# Side-chain swaps in a minibinder against a Puccinia YCII-related protein

The starting design is an 89-residue minibinder that lays three of its helices against a YCII-related domain-containing protein from Puccinia. Helix 2 meets a long target loop, helix 4 runs along a helical stretch of the target, and helix 3 reaches both. All structures and binding outcomes here are computed predictions, with no experiment behind them.

Target: MTSPKKEIDPDVNWSSPLPKQTPSDAPNDAKEADDAKVFTYLVVAPDLGDSKRAILRAEHFKMAQEGLKTGRIVNAGAMLESDASESNNFDPKMIGSWLLIKARSIEEARRLCLNDIYAKESAWDTTKLQITPVKTLV

Starting binder: GSRRIEEPESVDIIFEVVVRVVEAGLPSLSTRAGKRRVYDAVKRGIRERGFDISPEDLLFLMDVVFDDPDNKESIRAAIELLAVLAAKR

Folding the sequences together gives this model.
Amino acid sequence: MTSPKKEIDPDVNWSSPLPKQTPSDAPNDAKEADDAKVFTYLVVAPDLGDSKRAILRAEHFKMAQEGLKTGRIVNAGAMLESDASESNNFDPKMIGSWLLIKARSIEEARRLCLNDIYAKESAWDTTKLQITPVKTLV
Amino acid sequence: GSRRIEEPESVDIIFEVVVRVVEAGLPSLSTRAGKRRVYDAVKRGIRERGFDISPEDLLFLMDVVFDDPDNKESIRAAIELLAVLAAKR
């Protein structure tokens, strides 16, 4: 029998508190350390063809800023149709978002993404949302 | 010395530069040449205020501007987000 799963707040969002990571020098409380453990995920979120990205952007960026403050967002950016260049492609089309996020599980990571205004209000194509556990060098 | 985008008050200063340049160039933003001129003017204006903005940050900011040049809320939010990201680097 496995332990009961941690419940996922259905309304969790980028501003929701993230459990503090236990420092690596606290090795003797493995079960509670595991319950506080936070993992890192790469999110790839393509836009819908008629994405509402532009009209939702201000609210999305405010929530992303909150995610940077809570630590739930490590880094984020726009996906581009082609490489940007100041000299010859300074206005490429945005085609989605990518995010490097922290969550307690892949299920929480997915809930965080689905609660983003870009998911709720038709900027992202949530049927194409990809969430992959990752390790980072930095 | 050179000012950093994550410094206090940077958001207001950069926002004022962007809004001023975009309003002056608004009639020409329907053309690539007009967009080129506005891009270069924003870059120059930010640097004249002492900020060293990276090409990547400026390209991102200007994508937001060109996508909806009248949306001052989106423009300010983009600048704020860039400042927070720069502070984490």

The target loop presents E86, F90 and D91, and the binder gathers R32, K35, R36, Y39, L59 and F66 around the F90 ring. On the helical side, the target's F61 is ringed by the binder's F60, V64, A77, A78 and L81, while the far end of helix 4 covers target L68. Each mutant is made from, and compared with, the best design so far, which I call the template. Swaps are always in the binder.

## L85A

L85, near the end of helix 4, rests against the target's L68. Under L85A, the interface is predicted to become much weaker.

The mutant has no reliable docked position, so there are no new contacts to read. Alanine is probably too short to reach the target leucine, leaving this end of the helix without a hydrophobic anchor.

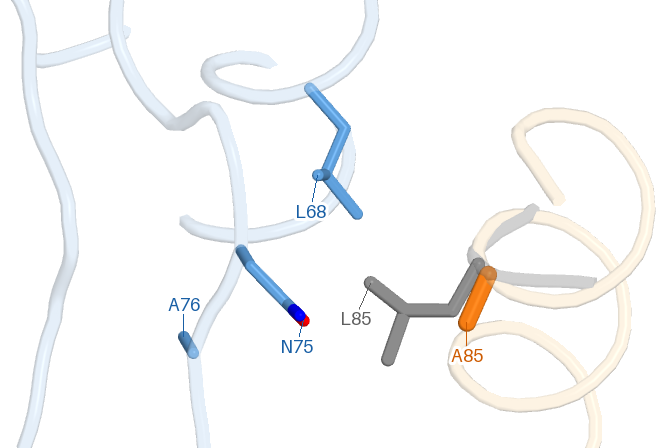
L85A laid onto the earlier design's pose, with the old side chain in gray, the new one in orange, and target L68, N75 and A76 in blue. The close-ups each come from a single predicted structure, whose polar contacts are dashed; the text goes by what most predictions agree on, which may be fewer bonds.

## F60V

On helix 3, F60 leans on the target's F61, and this swap trades its ring for a small, branched valine. The computed outcome is a steep decline in binding.

V60 makes no consistent contact with the target. The binder also loses Y39's hydrogen bond and L59's packing with target E86, and V84's contact with target Q65. I suspect the ring fills space that helps seat the whole binder.

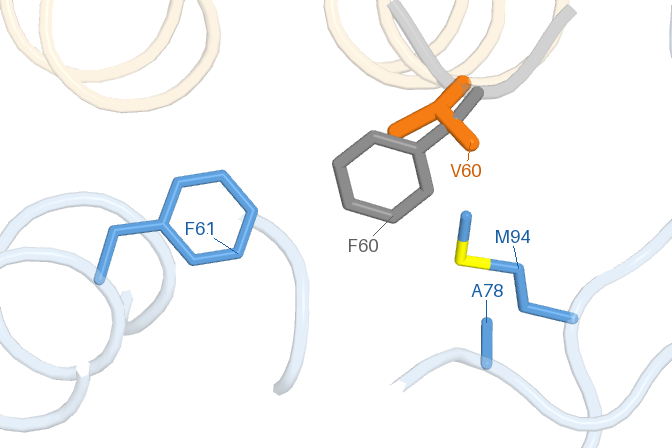
F60V beside target F61, A78 and M94.

## E80Y

E80 on helix 4 only grazes the target's Q65, and tyrosine puts a large neutral ring in its place. As long as E80Y is included, the binder is expected to fall far short of the template.

No dependable binding arrangement emerges. The ring may crowd a polar edge that suits glutamate, though so light a contact hardly explains so large a loss.

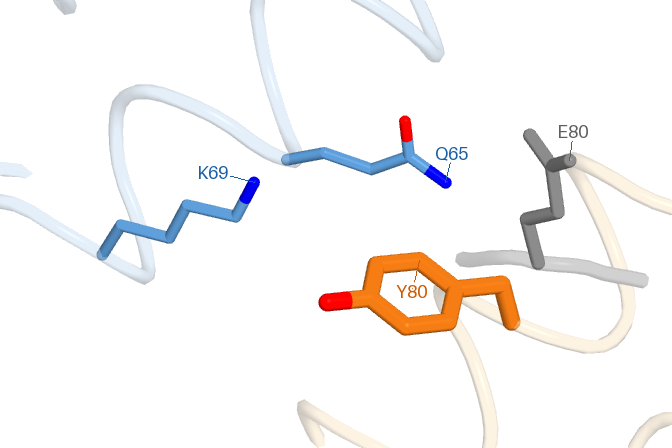
E80Y with target Q65 and K69.

## S74G

S74 sits early in helix 4, against the target's R57, and glycine removes its side chain altogether. The S74G mutant is predicted to bind more strongly than the template.

G74 just brushes target R57, A58 and F61. The binder's N71 gains a hydrogen bond to the backbone of target A54, and its D63 settles against target D91 and P92. Farther along helix 4, V84 leaves target Q65 and K88 loses its hydrogen bond to the backbone of target L68. Glycine usually costs a helix some stability, but here the extra room plausibly lets the binder sit closer. S74G becomes the template.

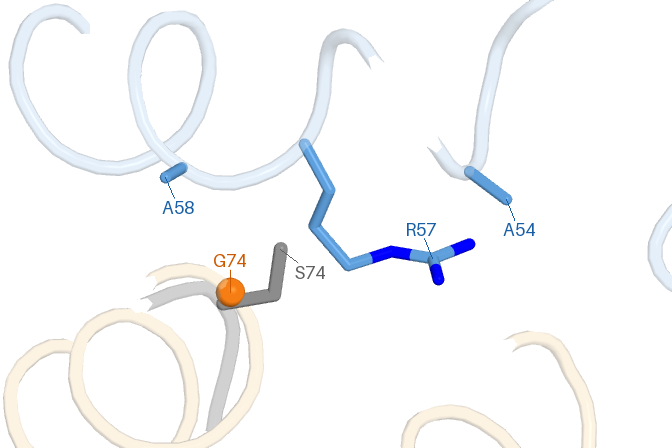
S74G with target A54, R57 and A58.

## L59N

L59 on helix 3 nestles among A84, S85, E86 and F90 of the target loop. Asparagine is similar in size but polar. Predicted binding goes down sharply with L59N.

The mutant cannot be placed on the target with any certainty. An amide needs hydrogen-bond partners when it leaves water, so it is probably a poor substitute for leucine against the target's alanine and phenylalanine.

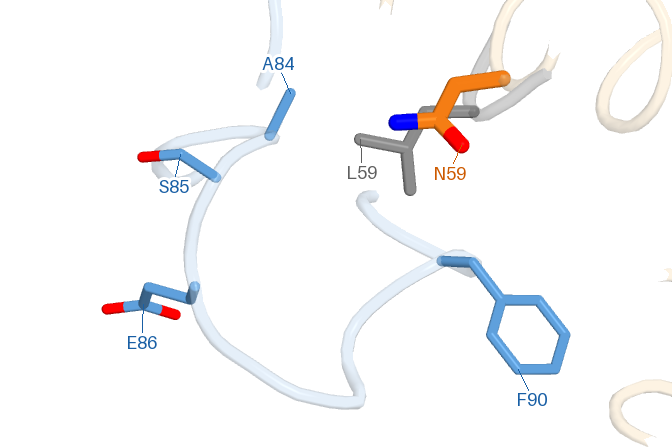
L59N among target A84, S85, E86 and F90.

## L59K

The same leucine, tucked into the target loop, now becomes a longer, positively charged lysine. With L59K, the binder's modelled hold on the target loosens greatly.

K59 gives up the leucine's packing and forms a salt bridge with target D91, while the binder's K35 loses its own bridge to that residue. Binder R36 lets go of target E86 and F90, although L81 and V84 pick up target L68 and Q65. Together, the two swaps suggest that position 59 needs hydrophobic packing, which a new charge pair does not replace.

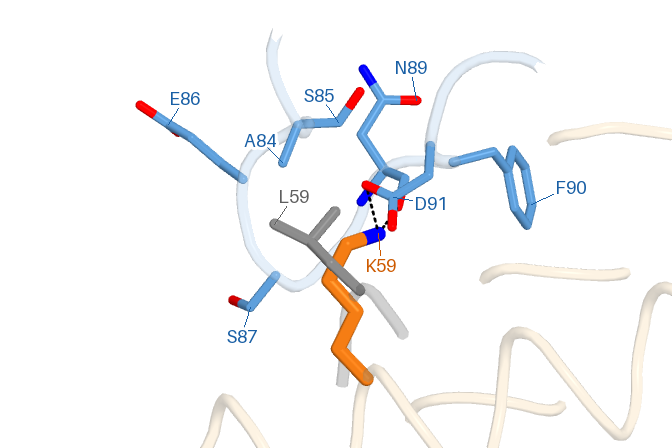
L59K with target A84, S85, E86, S87, N89, F90 and D91.

## Y39K

Y39 on helix 2 hydrogen-bonds to the target's E86 and lies against both E86 and F90. Lysine offers that glutamate an opposite charge. Under Y39K, the computed interface becomes far weaker.

No trustworthy pose results. The binder's K43 already pairs with target E86, so another positive charge likely adds little, while the broad face of the ring is lost.

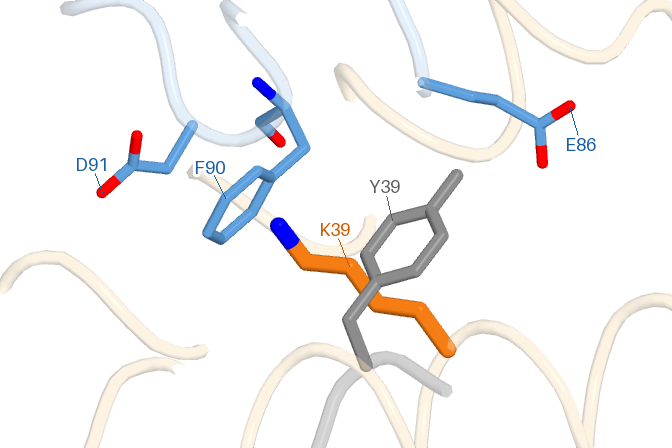
Y39K laid onto the earlier design's pose, with target E86, F90 and D91.

## E73R

E73 on helix 4 makes only glancing contact with the target's A58, and arginine reverses its charge. The predicted result is a large decline.

R73 finds no lasting partner on the target, and the binder's Y39, F60 and D63 lose their packing on target E86, M94 and D91, respectively. Repulsion from target R57 could be unsettling the binder, but the contacts at position 73 do not themselves explain the drop.

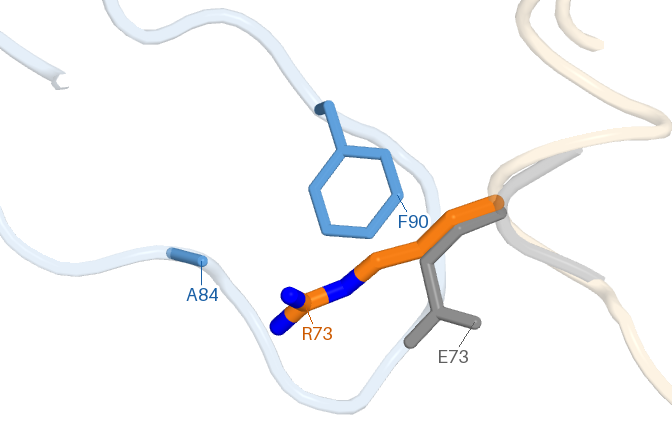
E73R with the old binder laid onto the new pose, and target A84 and F90 drawn.

## K35G

K35 on helix 2 lays its hydrocarbon stem on the target's F90 and pairs its charged tip with target D91. As long as it carries K35G, the binder is predicted to underperform the template by a wide margin.

Its position on the target becomes uncertain. Glycine removes both interactions and may also loosen the helix, and this mutant cannot separate those effects.

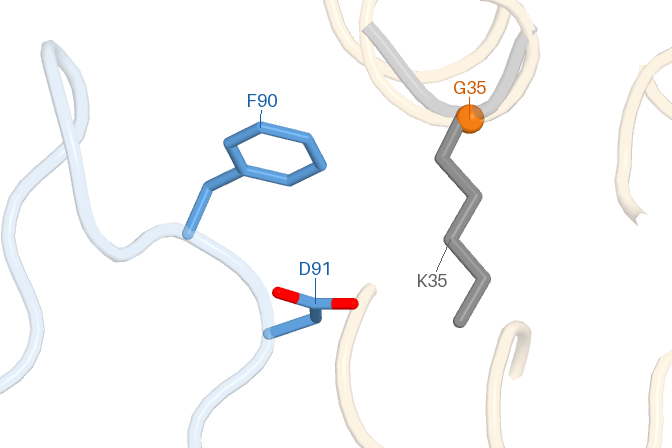
K35G laid onto the earlier design's pose, with target F90 and D91.

## A78M

A78 on helix 4 touches the target's F61 with its lone methyl group, and methionine is considerably longer. The A78M mutant is expected to show stronger binding than the template.

M78 still lies against target F61. The binder's D67 gains packing on target R57, while its F60 parts from target F61. Presumably the flexible, nonpolar methionine covers that ring more fully than alanine can. The template is now S74G/A78M.

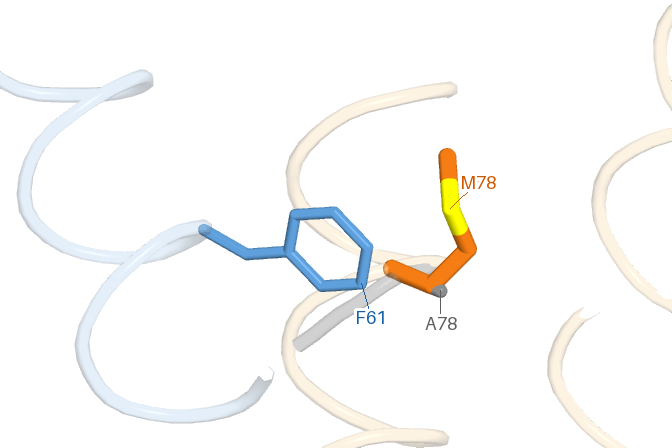
A78M against target F61.

## R36L

R36 on helix 2 hydrogen-bonds to the backbone of target E86 and flanks target F90. Leucine keeps only nonpolar bulk. With this swap, computed binding goes down steeply.

There is no convincing docked structure to inspect. Leucine's side chain cannot donate a hydrogen bond, so the likely loss is arginine's long polar reach to the loop backbone.

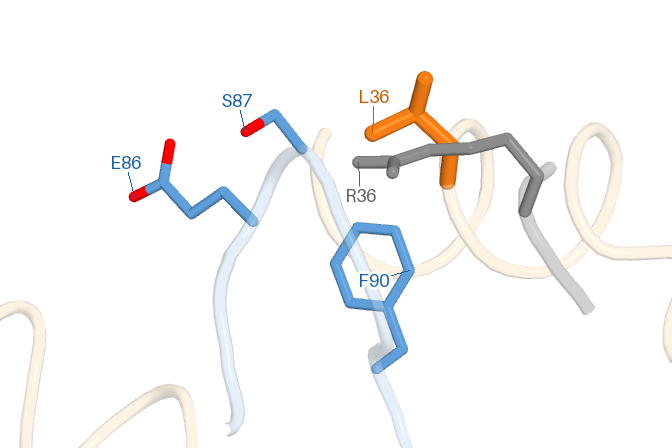
R36L with target E86, S87 and F90.

## F60E

In this template, F60 of helix 3 rests on the target's strand residues G77 and A78 and on its M94. With F60E, the predicted grip on the target slackens greatly.

E60 holds no stable contact, and the binder's D63 comes away from target P92. A carboxylate is costly to bury on such a nonpolar surface. Since valine also fares badly, the site seems to need size as well as hydrophobicity.

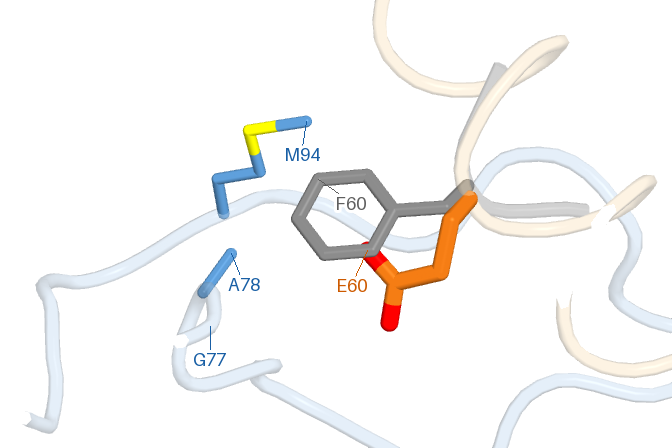
F60E with target G77, A78 and M94.

## Y39K on the S74G/A78M template

Y39 still hydrogen-bonds to target E86 and lies against target E86 and F90 when lysine is tried in this newer background. Under Y39K, the interface is predicted to become much weaker.

Again the binder finds no well-defined position. Whatever M78 adds on the helical side apparently cannot make up for exchanging the ring for a charge at the loop.

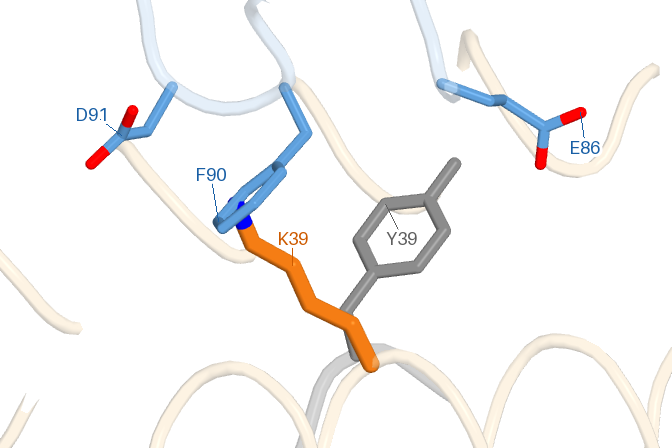
Y39K in the S74G/A78M background, laid onto the earlier design's pose, with target E86, F90 and D91.

## G74D

G74 on helix 4 skims the target's R57, A58 and F61, and aspartate brings a negative charge near that arginine. The modelled outcome is a severe decline.

D74 presses on target A58 and hydrogen-bonds to its backbone, with no salt bridge to target R57. The contacts that arrived with glycine disappear: binder N71 with target A54, and binder D63 with target D91 and P92. Glycine outdoes both serine and aspartate, which suggests that a side chain here props the surfaces apart.

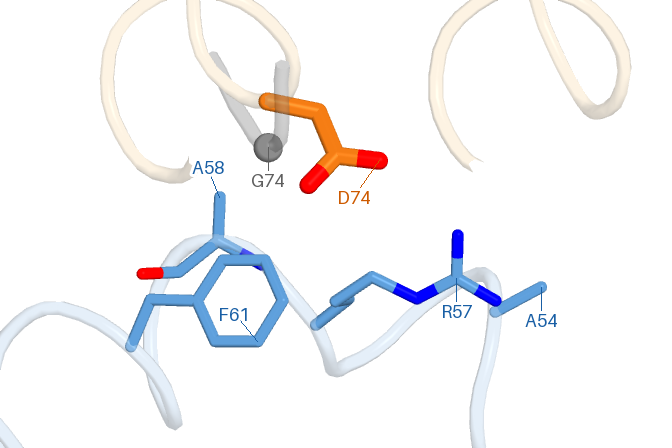
G74D with target A54, R57, A58 and F61.

## D63M

D63 on helix 3 sits against the target's D91, P92 and M94, and methionine makes it longer and uncharged. As long as D63M is included, the binder is predicted to outbind the template.

M63 keeps target P92 and M94, leaves D91 and reaches the target's strand residue L80. The binder's D68 also meets target A54. In exchange, binder R32 comes off target F90, and target E86 loses its hydrogen bond from Y39 and its contact with P55. The swap probably helps both by filling a nonpolar patch and by removing a negative charge beside target D91. The template becomes S74G/A78M/D63M.

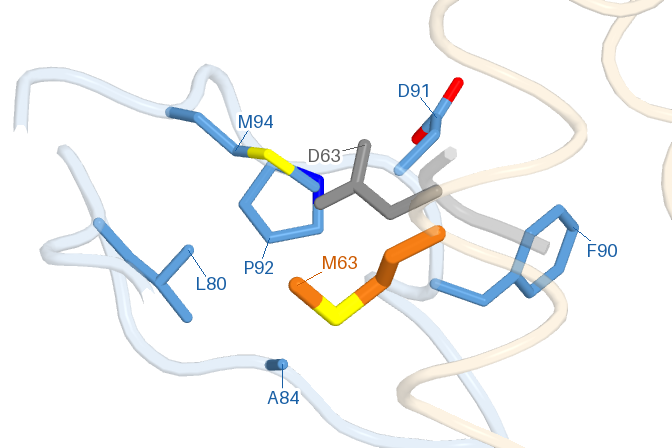
D63M with target L80, A84, F90, D91, P92 and M94.

## E73M

E73 on helix 4, still only grazing the target's A58, now becomes a neutral methionine. The E73M mutant is expected to bind about on par with the template.

M73 touches target A58 just as lightly. The negative charge therefore looks dispensable, and the trouble with arginine may lie in its positive charge or its shape. The template keeps E73.

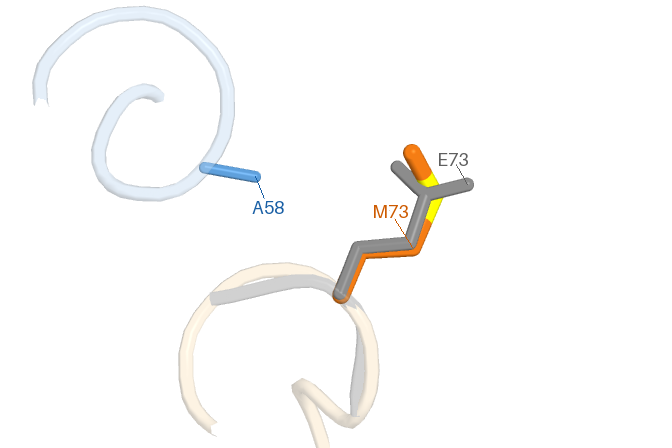
E73M beside target A58.

## K35R

K35 on helix 2, lying on target F90 and paired with target D91, is swapped for another long, positive residue. Predicted binding stays roughly where it is with K35R.

R35 makes the same packing and salt bridge, and the binder's V84 regains target Q65. Set beside the glycine mutant, this suggests that a long stem with a positive tip is what counts. The template keeps K35.

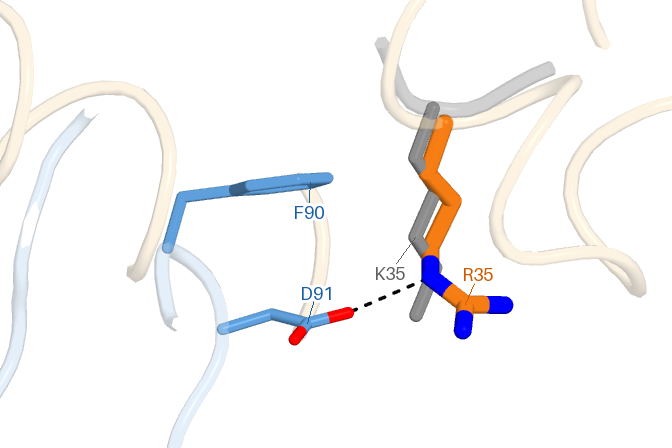
K35R with target F90 and D91.

## The resulting design

The best design overall is S74G/A78M/D63M. It is predicted to bind far better than the start, and its interface is modelled with confidence.

Final binder: GSRRIEEPESVDIIFEVVVRVVEAGLPSLSTRAGKRRVYDAVKRGIRERGFDISPEDLLFLMMVVFDDPDNKEGIRAMIELLAVLAAKR

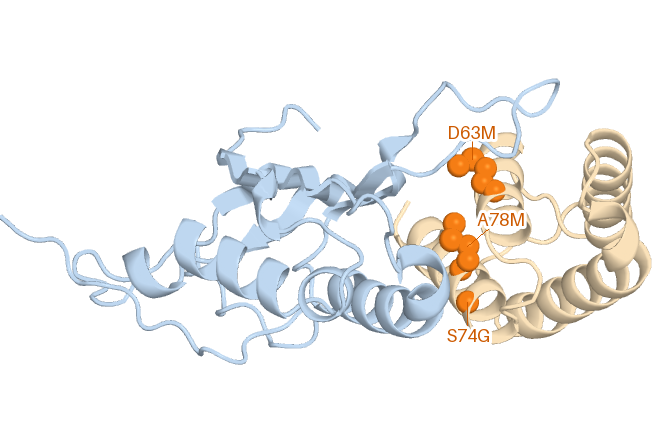
The whole final complex, with the target in pale blue, the binder in pale orange and the side chains that differ from the start as orange spheres.

## What this target wants from a binder

At the target loop, the predictions favor enclosing F90 while satisfying the polar groups around it. On the binder, that means lysine or arginine at 35, arginine at 36, a tyrosine ring at 39 and leucine at 59. The ring may matter more than its hydrogen bond, which the best design lacks. Binder R32, K43 and F66 also hold this loop, though no swap tests them.

In the middle, the predictions favor large nonpolar side chains: phenylalanine at 60 over target G77 and A78, and methionine at 63 against target L80, P92 and M94. Along the target's helical stretch, they favor glycine at 74 for close approach, methionine at 78 on target F61 and leucine at 85 on target L68. Glutamate is preferred to tyrosine at 80, and in the best design it hydrogen-bonds to target Q65.

The models disfavor trimming binder positions 35, 60 or 85, putting polar side chains at 59, and placing acids at 60, 63 or 74. They also disfavor leucine at 36, lysine at 39 and arginine at 73, although 73 tolerates methionine. Across these mutants, a charge that costs packing or close approach is predicted to be a poor trade, even when the target offers an opposite charge nearby.